The target is a CopY family transcriptional regulator from Candidatus Bathyarchaeota archaeon RBG_13_52_12, possibly just one domain of it.

Target sequence: MMKNIEYDMSQIGLRAVVKEWQEKVLRVVWETGEGINSRMVYEKVNKLLGSESISRASVINFLEDMREMGVLRGEERTGKGGHHWVYFPALDEAGFKRFVAEKLISSLLKSFPEETRKAIRST

Starting minibinder, 86 residues: NFEELYYEIENIFYKAVRRYMKAQNELIEEEENEALKEMMQRRLERKLIEADKEFEELLEEKGESMTRSEARRRIQEIIRRYLLAQ

This is the structural model for those sequences.
């Protein structure tokens, strides 16, 4: 799901590209600033969701997708019992918005190079 | 020590859970009926939440006394109960 950006034109802001719980994940990581592991993100996000819940596996998958895309940075803690990740912002909110815009525009340029360039000039 | 065991157990459990989740998401993506896809997604998430609860209860009950072998057995039981029961 997150490996391809899907843009919902009926939504405004971050909700156009991420679900509510995913936005909360990003905001938790951005607001913490220092390293945070998936367990703590999971706990904070579910507290913010009120009566709804999201699984830890879903949170972990999203954090890993964001790390792989360069939106988050991770430090792998190794040794005793294997590996786990501590997550940090690699992009702030403005940087994430630019990342999304660049991905969408690049896709359009690949598909409709001249029409996309013309459209950009007219806006 | 005990913190090392907890981290090891969490890694084993969530590696297995995420592997199951990946397989289920592939099946969901193949489904053409959008209403059925949504139902499958909600069912999967509910099962993952139930497994989370059982895992947390295990950690609270057995904390200091659990061996690695016992932990693996209990984790496999949770996975079988909530994720493979179909």
């Amino acid at each position: 799901m997150m490996k391809n950006i899907e843009y919902d034109m009926s939504q405004i802001g971050l909700r156009a590209v991420v679900k509510e719980w995913q936005e909360k994940v990003l905001r938790v990581v951005w607001e913490t600033g220092e390293g945070i592991n998936s367990r703590m993100v999971y706990e904070k996000v579910n507290k913010l969701l009120g009566s709804e819940s999201i699984s830890r596996a879903s949170v972990i998958n999203f954090l890993e997708d964001m790390r792989e895309m360069g939106v988050l940075r991770g430090e792998e803690r190794t040794g005793k019992g294997g590996h786990h990740w501590v997550y940090f912002p690699a992009l702030d909110e403005a940087g994430f918005k630019r990342f999304v815009a660049e991905k969408l525009i690049s896709s359009l340029l690949k598909s409709f190079p001249e029409e996309t360039r013309k459209a950009i000039r007219s806006t | 020590n005990f913190e090392e065991l907890y981290y090891e157990i969490e890694n084993i459990f969530y590696k297995a859970v995420r592997r199951y989740m990946k397989a289920q998401n592939e099946l969901i993506e193949e489904e053409e009926n959008e209403a059925l896809k949504e139902m499958m997604q909600r069912r999967l998430e509910r099962k993952l939440i139930e497994a989370d609860k059982e895992f947390e209860e295990l950690l609270e009950e057995k904390g200091e006394s659990m061996t690695r072998s016992e932990a693996r057995r209990r984790i496999q039981e949770i996975i079988r109960r909530y994720l493979l029961a179909q």

However plausible they look, all structures and binding effects here are computed predictions, not measurements.

The first round changes the binder from E to D at position 10 and E to H at position 45. Predicted binding is far worse than that of the template, the best design so far, which here is the starting sequence. In helix 1, D10 keeps the salt bridge to target R56 and adds one to R39. In helix 2, H45 loses the glutamate's hydrogen bonds to target S55 and S58, and the binder shifts on the target. The loss at 45 is the likelier cause, though this pair cannot separate the changes.

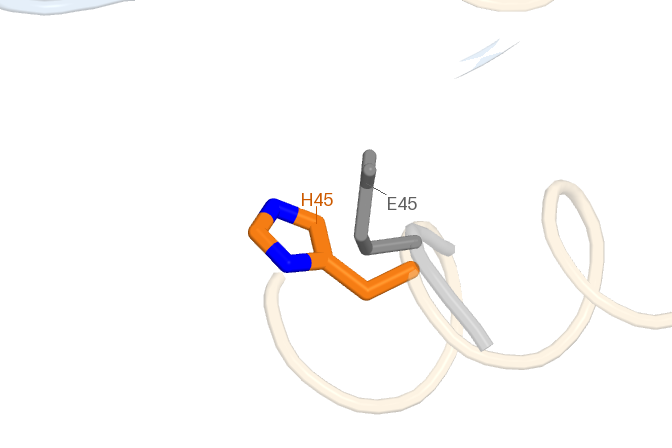
E to H at position 45, with the old binder laid onto the new pose, the old side chain gray and the new one orange; target residues, blue in these close-ups, are too distant to appear. These views use one predicted model apiece and draw its polar contacts as dashes; the text follows the consensus of the predictions, so the two can differ.

Next comes E to R at position 45 alone. Modelled engagement of the target drops sharply, and the binder can no longer be placed reliably. The template's E45 lies against target I54 and S55, hydrogen bonding to the S55 backbone and to S55 and S58. Arginine's side chain donates hydrogen bonds where a carboxylate accepts them, so it probably cannot fill this role.

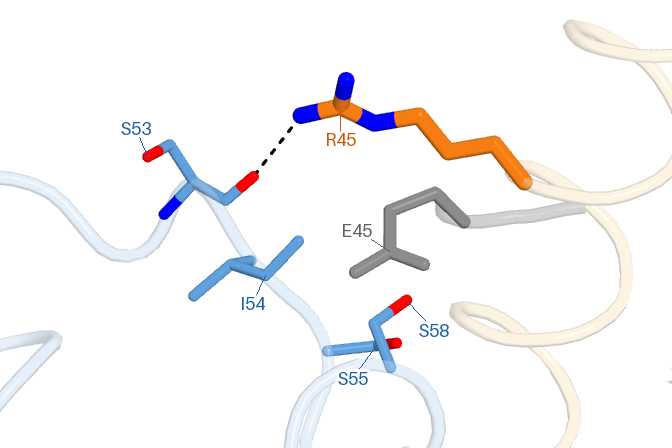
E to R at position 45, with target S53, I54, S55 and S58.

With E to L at position 4, predicted affinity is maintained relative to the template, which stays in place. E4, near the start of helix 1, forms a salt bridge with target K80, whereas leucine only grazes the K80 to G82 loop. That bridge looks dispensable, although new contacts from binder Y6 to target R39 and binder R18 to target D65 may compensate.

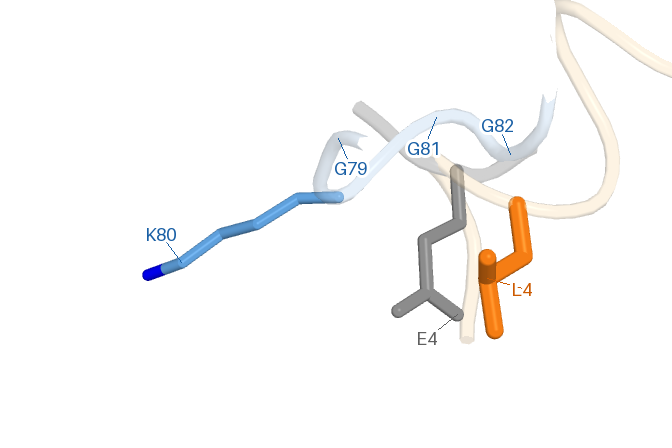
E to L at position 4, with target G79, K80, G81 and G82.

The next round pairs E to D at position 4 with M to A at position 21. Computed binding is much worse than the template's. D4 still touches target K80 but loses the salt bridge. M21, further along helix 1, covers target A57, S58 and N61, while alanine hardly reaches N61. Since the K80 bridge was expendable in the previous round, I suspect the lost methionine packing, though it is not tested alone.

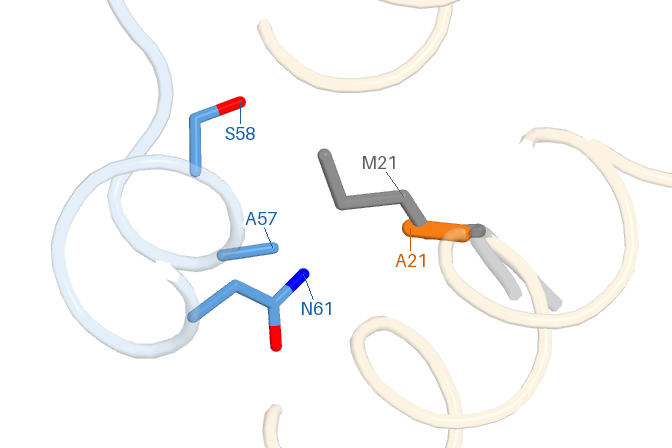
M to A at position 21, with target A57, S58 and N61.

After E to D at position 8 and N to H at position 11, predicted engagement wanes. Both helix 1 residues originally just brush the target loop around G81. D8 now brushes target H83, and H11 brushes W85. Elsewhere, binder R18 gains salt bridges to target D65 and E68 but leaves I60, and binder E45 loses touch with target I54. These mixed shifts do not clearly explain the decline.

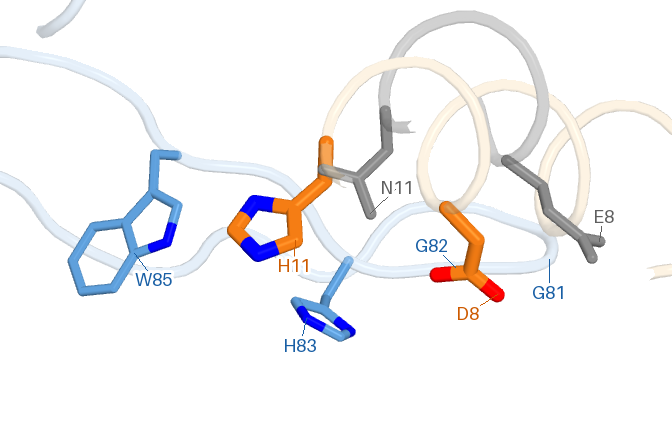
N to H at position 11 and E to D at position 8, with target G81, G82, H83 and W85.

Following D to L at position 52, expected affinity decreases steeply against the template, and no dependable binding arrangement emerges. D52 in helix 2 hydrogen bonds to the backbone of target R56, at the start of a target helix. Exposed backbone NH groups at such sites welcome a carboxylate, and leucine has nothing to offer them, which likely explains the loss.

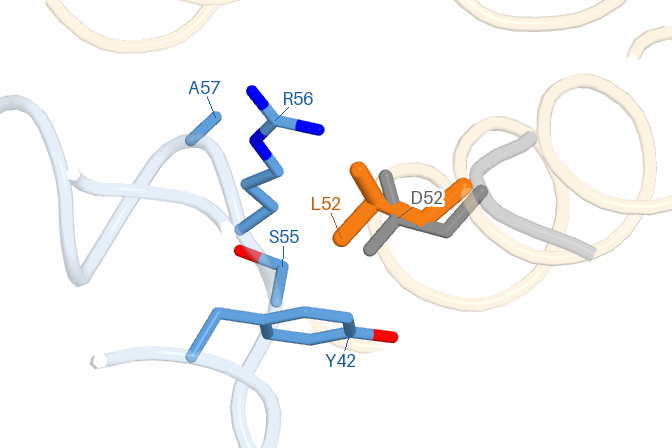
D to L at position 52, laid onto the template's pose, with target Y42, S55, R56 and A57.

With E to F at position 8, predicted binding is worse than the template's. The ring rests against target G81, which the glutamate only skimmed, and binder Y6 picks up contacts with target R39 and R56. The contacts do not account for this result, but they show that touching more of the target need not help.

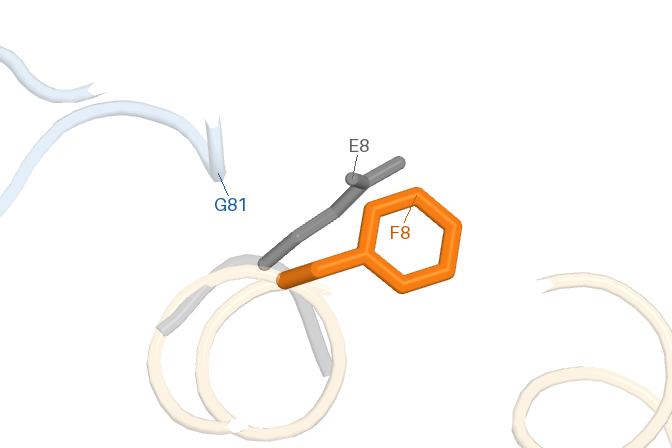
E to F at position 8, with target G81.

The following round combines L to P at position 48 with E to I at position 56, both in helix 2. Modelled engagement falls heavily, and the binder's placement becomes uncertain. In the template, L48 sits against target S55, while binder E56 has no stable partner. Proline lacks the backbone NH a helix needs, so it plausibly distorts the stretch carrying E45 and D52, though the isoleucine may contribute.

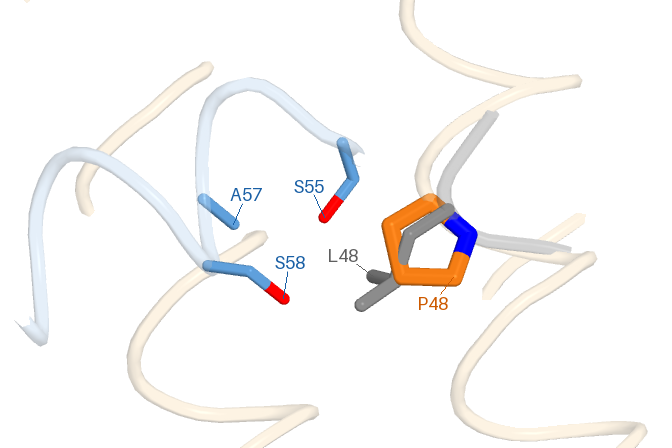
L to P at position 48, laid onto the template's pose, with target S55, A57 and S58.

After N to D at position 11 and E to D at position 45, computed affinity decreases greatly relative to the template. Neither aspartate keeps a lasting contact with the target. N11 had only a marginal hold on target G81 to H83, but E45 had its hydrogen bonds to S55 and S58. Aspartate retains the charge and is one carbon shorter, which suggests that reach matters at 45, with the caveat that position 11 also changes.

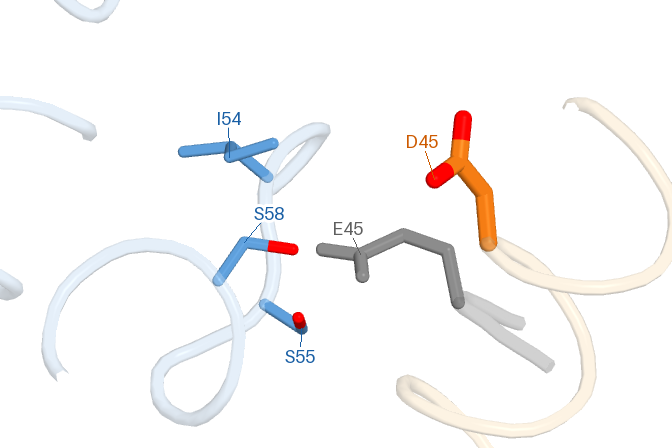
E to D at position 45, with target I54, S55 and S58.

Next are E to L at position 3 and N to E at position 25. Predicted binding is better than the template's, so both changes are carried forward in a new template. Neither helix 1 position had a consistent contact before. Now L3 leans on target G81, and E25 hydrogen bonds to target N61 despite sitting near the like-charged D65. Binder R18 also trades its I60 contact for a hydrogen bond to the N61 backbone and salt bridges to D65 and E68. Helix 1 may be better secured at both ends, but neither change can take the credit alone.

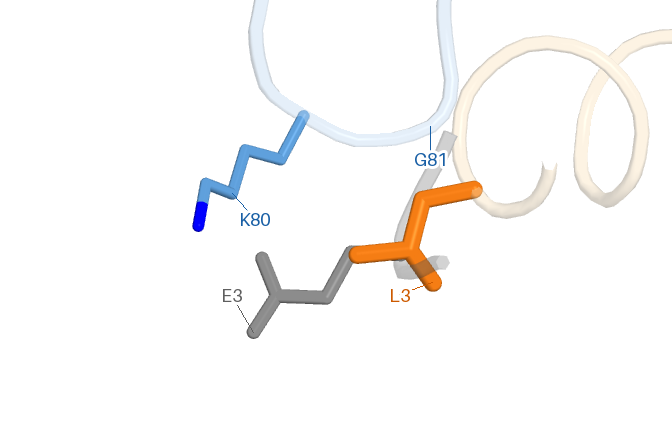
E to L at position 3, with target K80 and G81.

With R to A at position 81 of the binder, modelled engagement persists essentially unchanged, and the template is kept. This helix 3 position makes no sustained target contact with either side chain, so a neutral result makes sense.

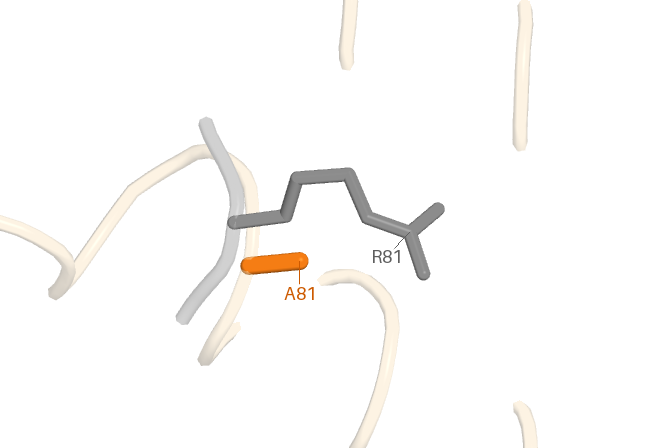
R to A at position 81, with no target residue near enough to draw.

Following F to L at position 55 of the binder, expected affinity is maintained, and the template again stays. Although the position lies in helix 2, neither residue holds onto the target. Leucine presumably serves about as well as the larger hydrophobic ring.

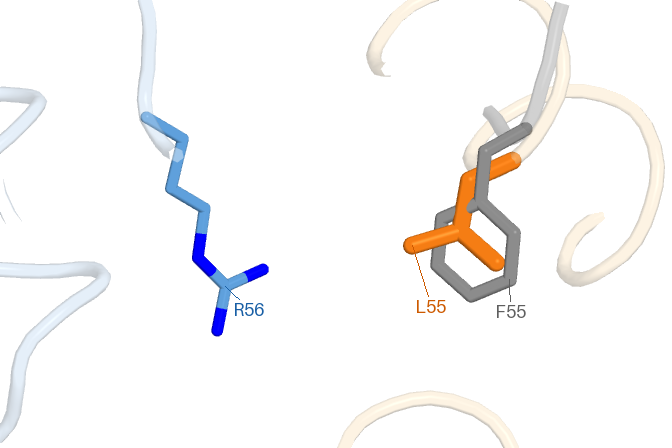
F to L at position 55, with target R56.

The next round makes E to H at position 45 on its own. Predicted binding is far worse than the template's. Histidine only grazes target S53 and S55, and the hydrogen bonds to S55 and S58 disappear. Binder D52 also loses a hydrogen bond to the target A57 backbone, and binder I49 comes away from S55. The histidine is thus enough for a large loss, supporting the suspicion from the first round.

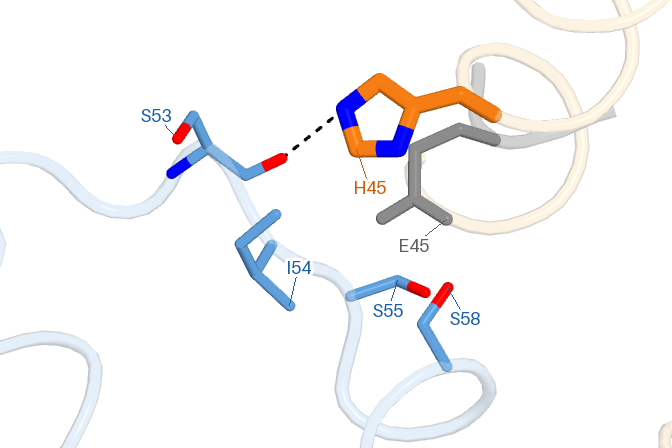
E to H at position 45, with target S53, I54, S55 and S58.

With L to N at position 48, computed engagement intensifies, and this variant becomes the template. Both side chains lie against target A57, and binder I49 loses its contact with target S55, so the contacts do not explain the gain. Possibly a smaller polar residue better suits this spot between E45 and D52, beside the target's serines.

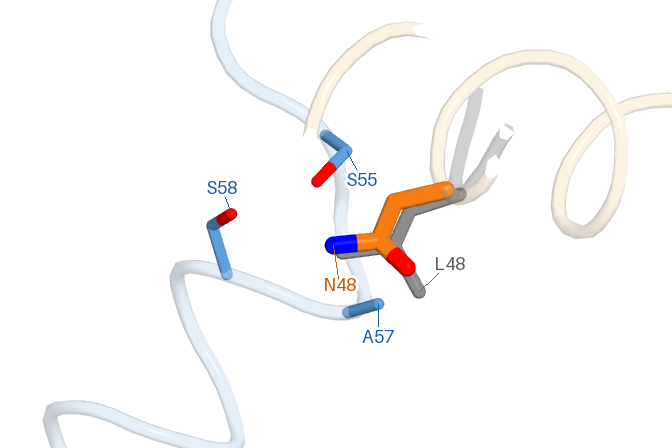
L to N at position 48, with target S55, A57 and S58.

Then come Y to K at position 7 and R to K at position 18. Predicted affinity decreases sharply from the template's, with no trustworthy placement of the binder. In the template, Y7 rests on target H84, while R18 hydrogen bonds to N61, lies along E64 and forms salt bridges with D65 and E68. Lysine lacks both the aromatic face and arginine's broad array of donors, so either change could be responsible.

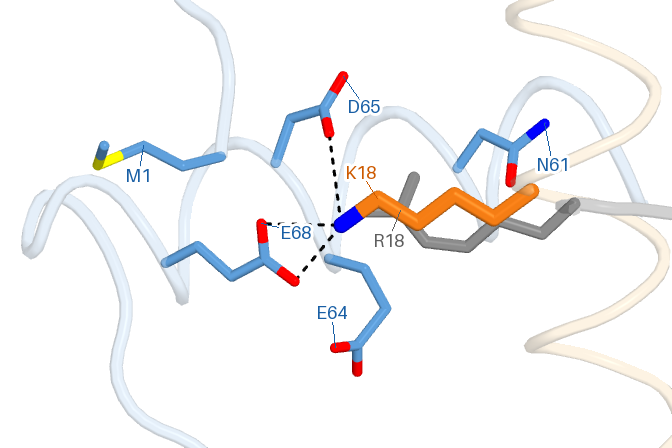
R to K at position 18, with target M1, N61, E64, D65 and E68.

After E to K at position 45 and D to P at position 52, modelled binding is much worse than the template's, and the complex has no well-defined arrangement. The changes remove the carboxylates that bond to target S55, S58 and the R56 backbone, and proline may also bend helix 2. Earlier single changes show that both positions are sensitive.

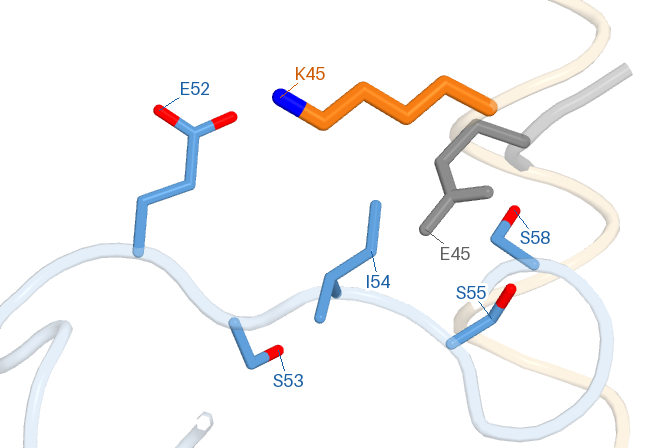
E to K at position 45, laid onto the template's pose, with target E52, S53, I54, S55 and S58.

The best design overall carries E to L at position 3, N to E at position 25 and L to N at position 48. It is predicted to bind far better than the start, with a confidently modelled interface.

Final sequence: NFLELYYEIENIFYKAVRRYMKAQEELIEEEENEALKEMMQRRLERKNIEADKEFEELLEEKGESMTRSEARRRIQEIIRRYLLAQ

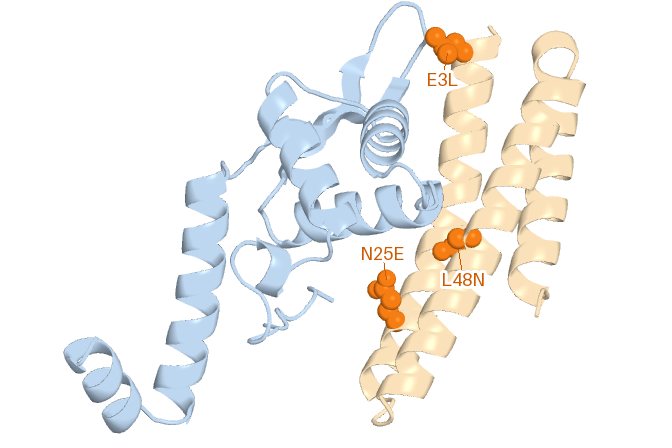
The final complex, with the target pale blue, the binder pale orange and the side chains that differ from the start as orange spheres.

The predictions favor, above all, glutamate at binder position 45 and aspartate at 52, accepting hydrogen bonds from the target's S55 to S58 stretch. Every variant that replaces either fares far worse. Between them, asparagine is preferred to leucine at 48.

Along helix 1, they favor keeping aromatic Y7 against target H84, the long hydrophobic M21 over A57 and N61, and R18 facing N61, D65 and E68, and adding L3 and E25 together. All of that evidence comes from paired changes. In the final model, binder Y6, E10, Y14 and E56 also surround target R56, and binder K22 pairs with target D65, though their individual importance is untested.

Binder positions 4, 55 and 81 tolerate the single changes tried. The predictions argue against phenylalanine at 8, proline in helix 2, and any swap at 45 or 52 that gives up the carboxylate or its reach.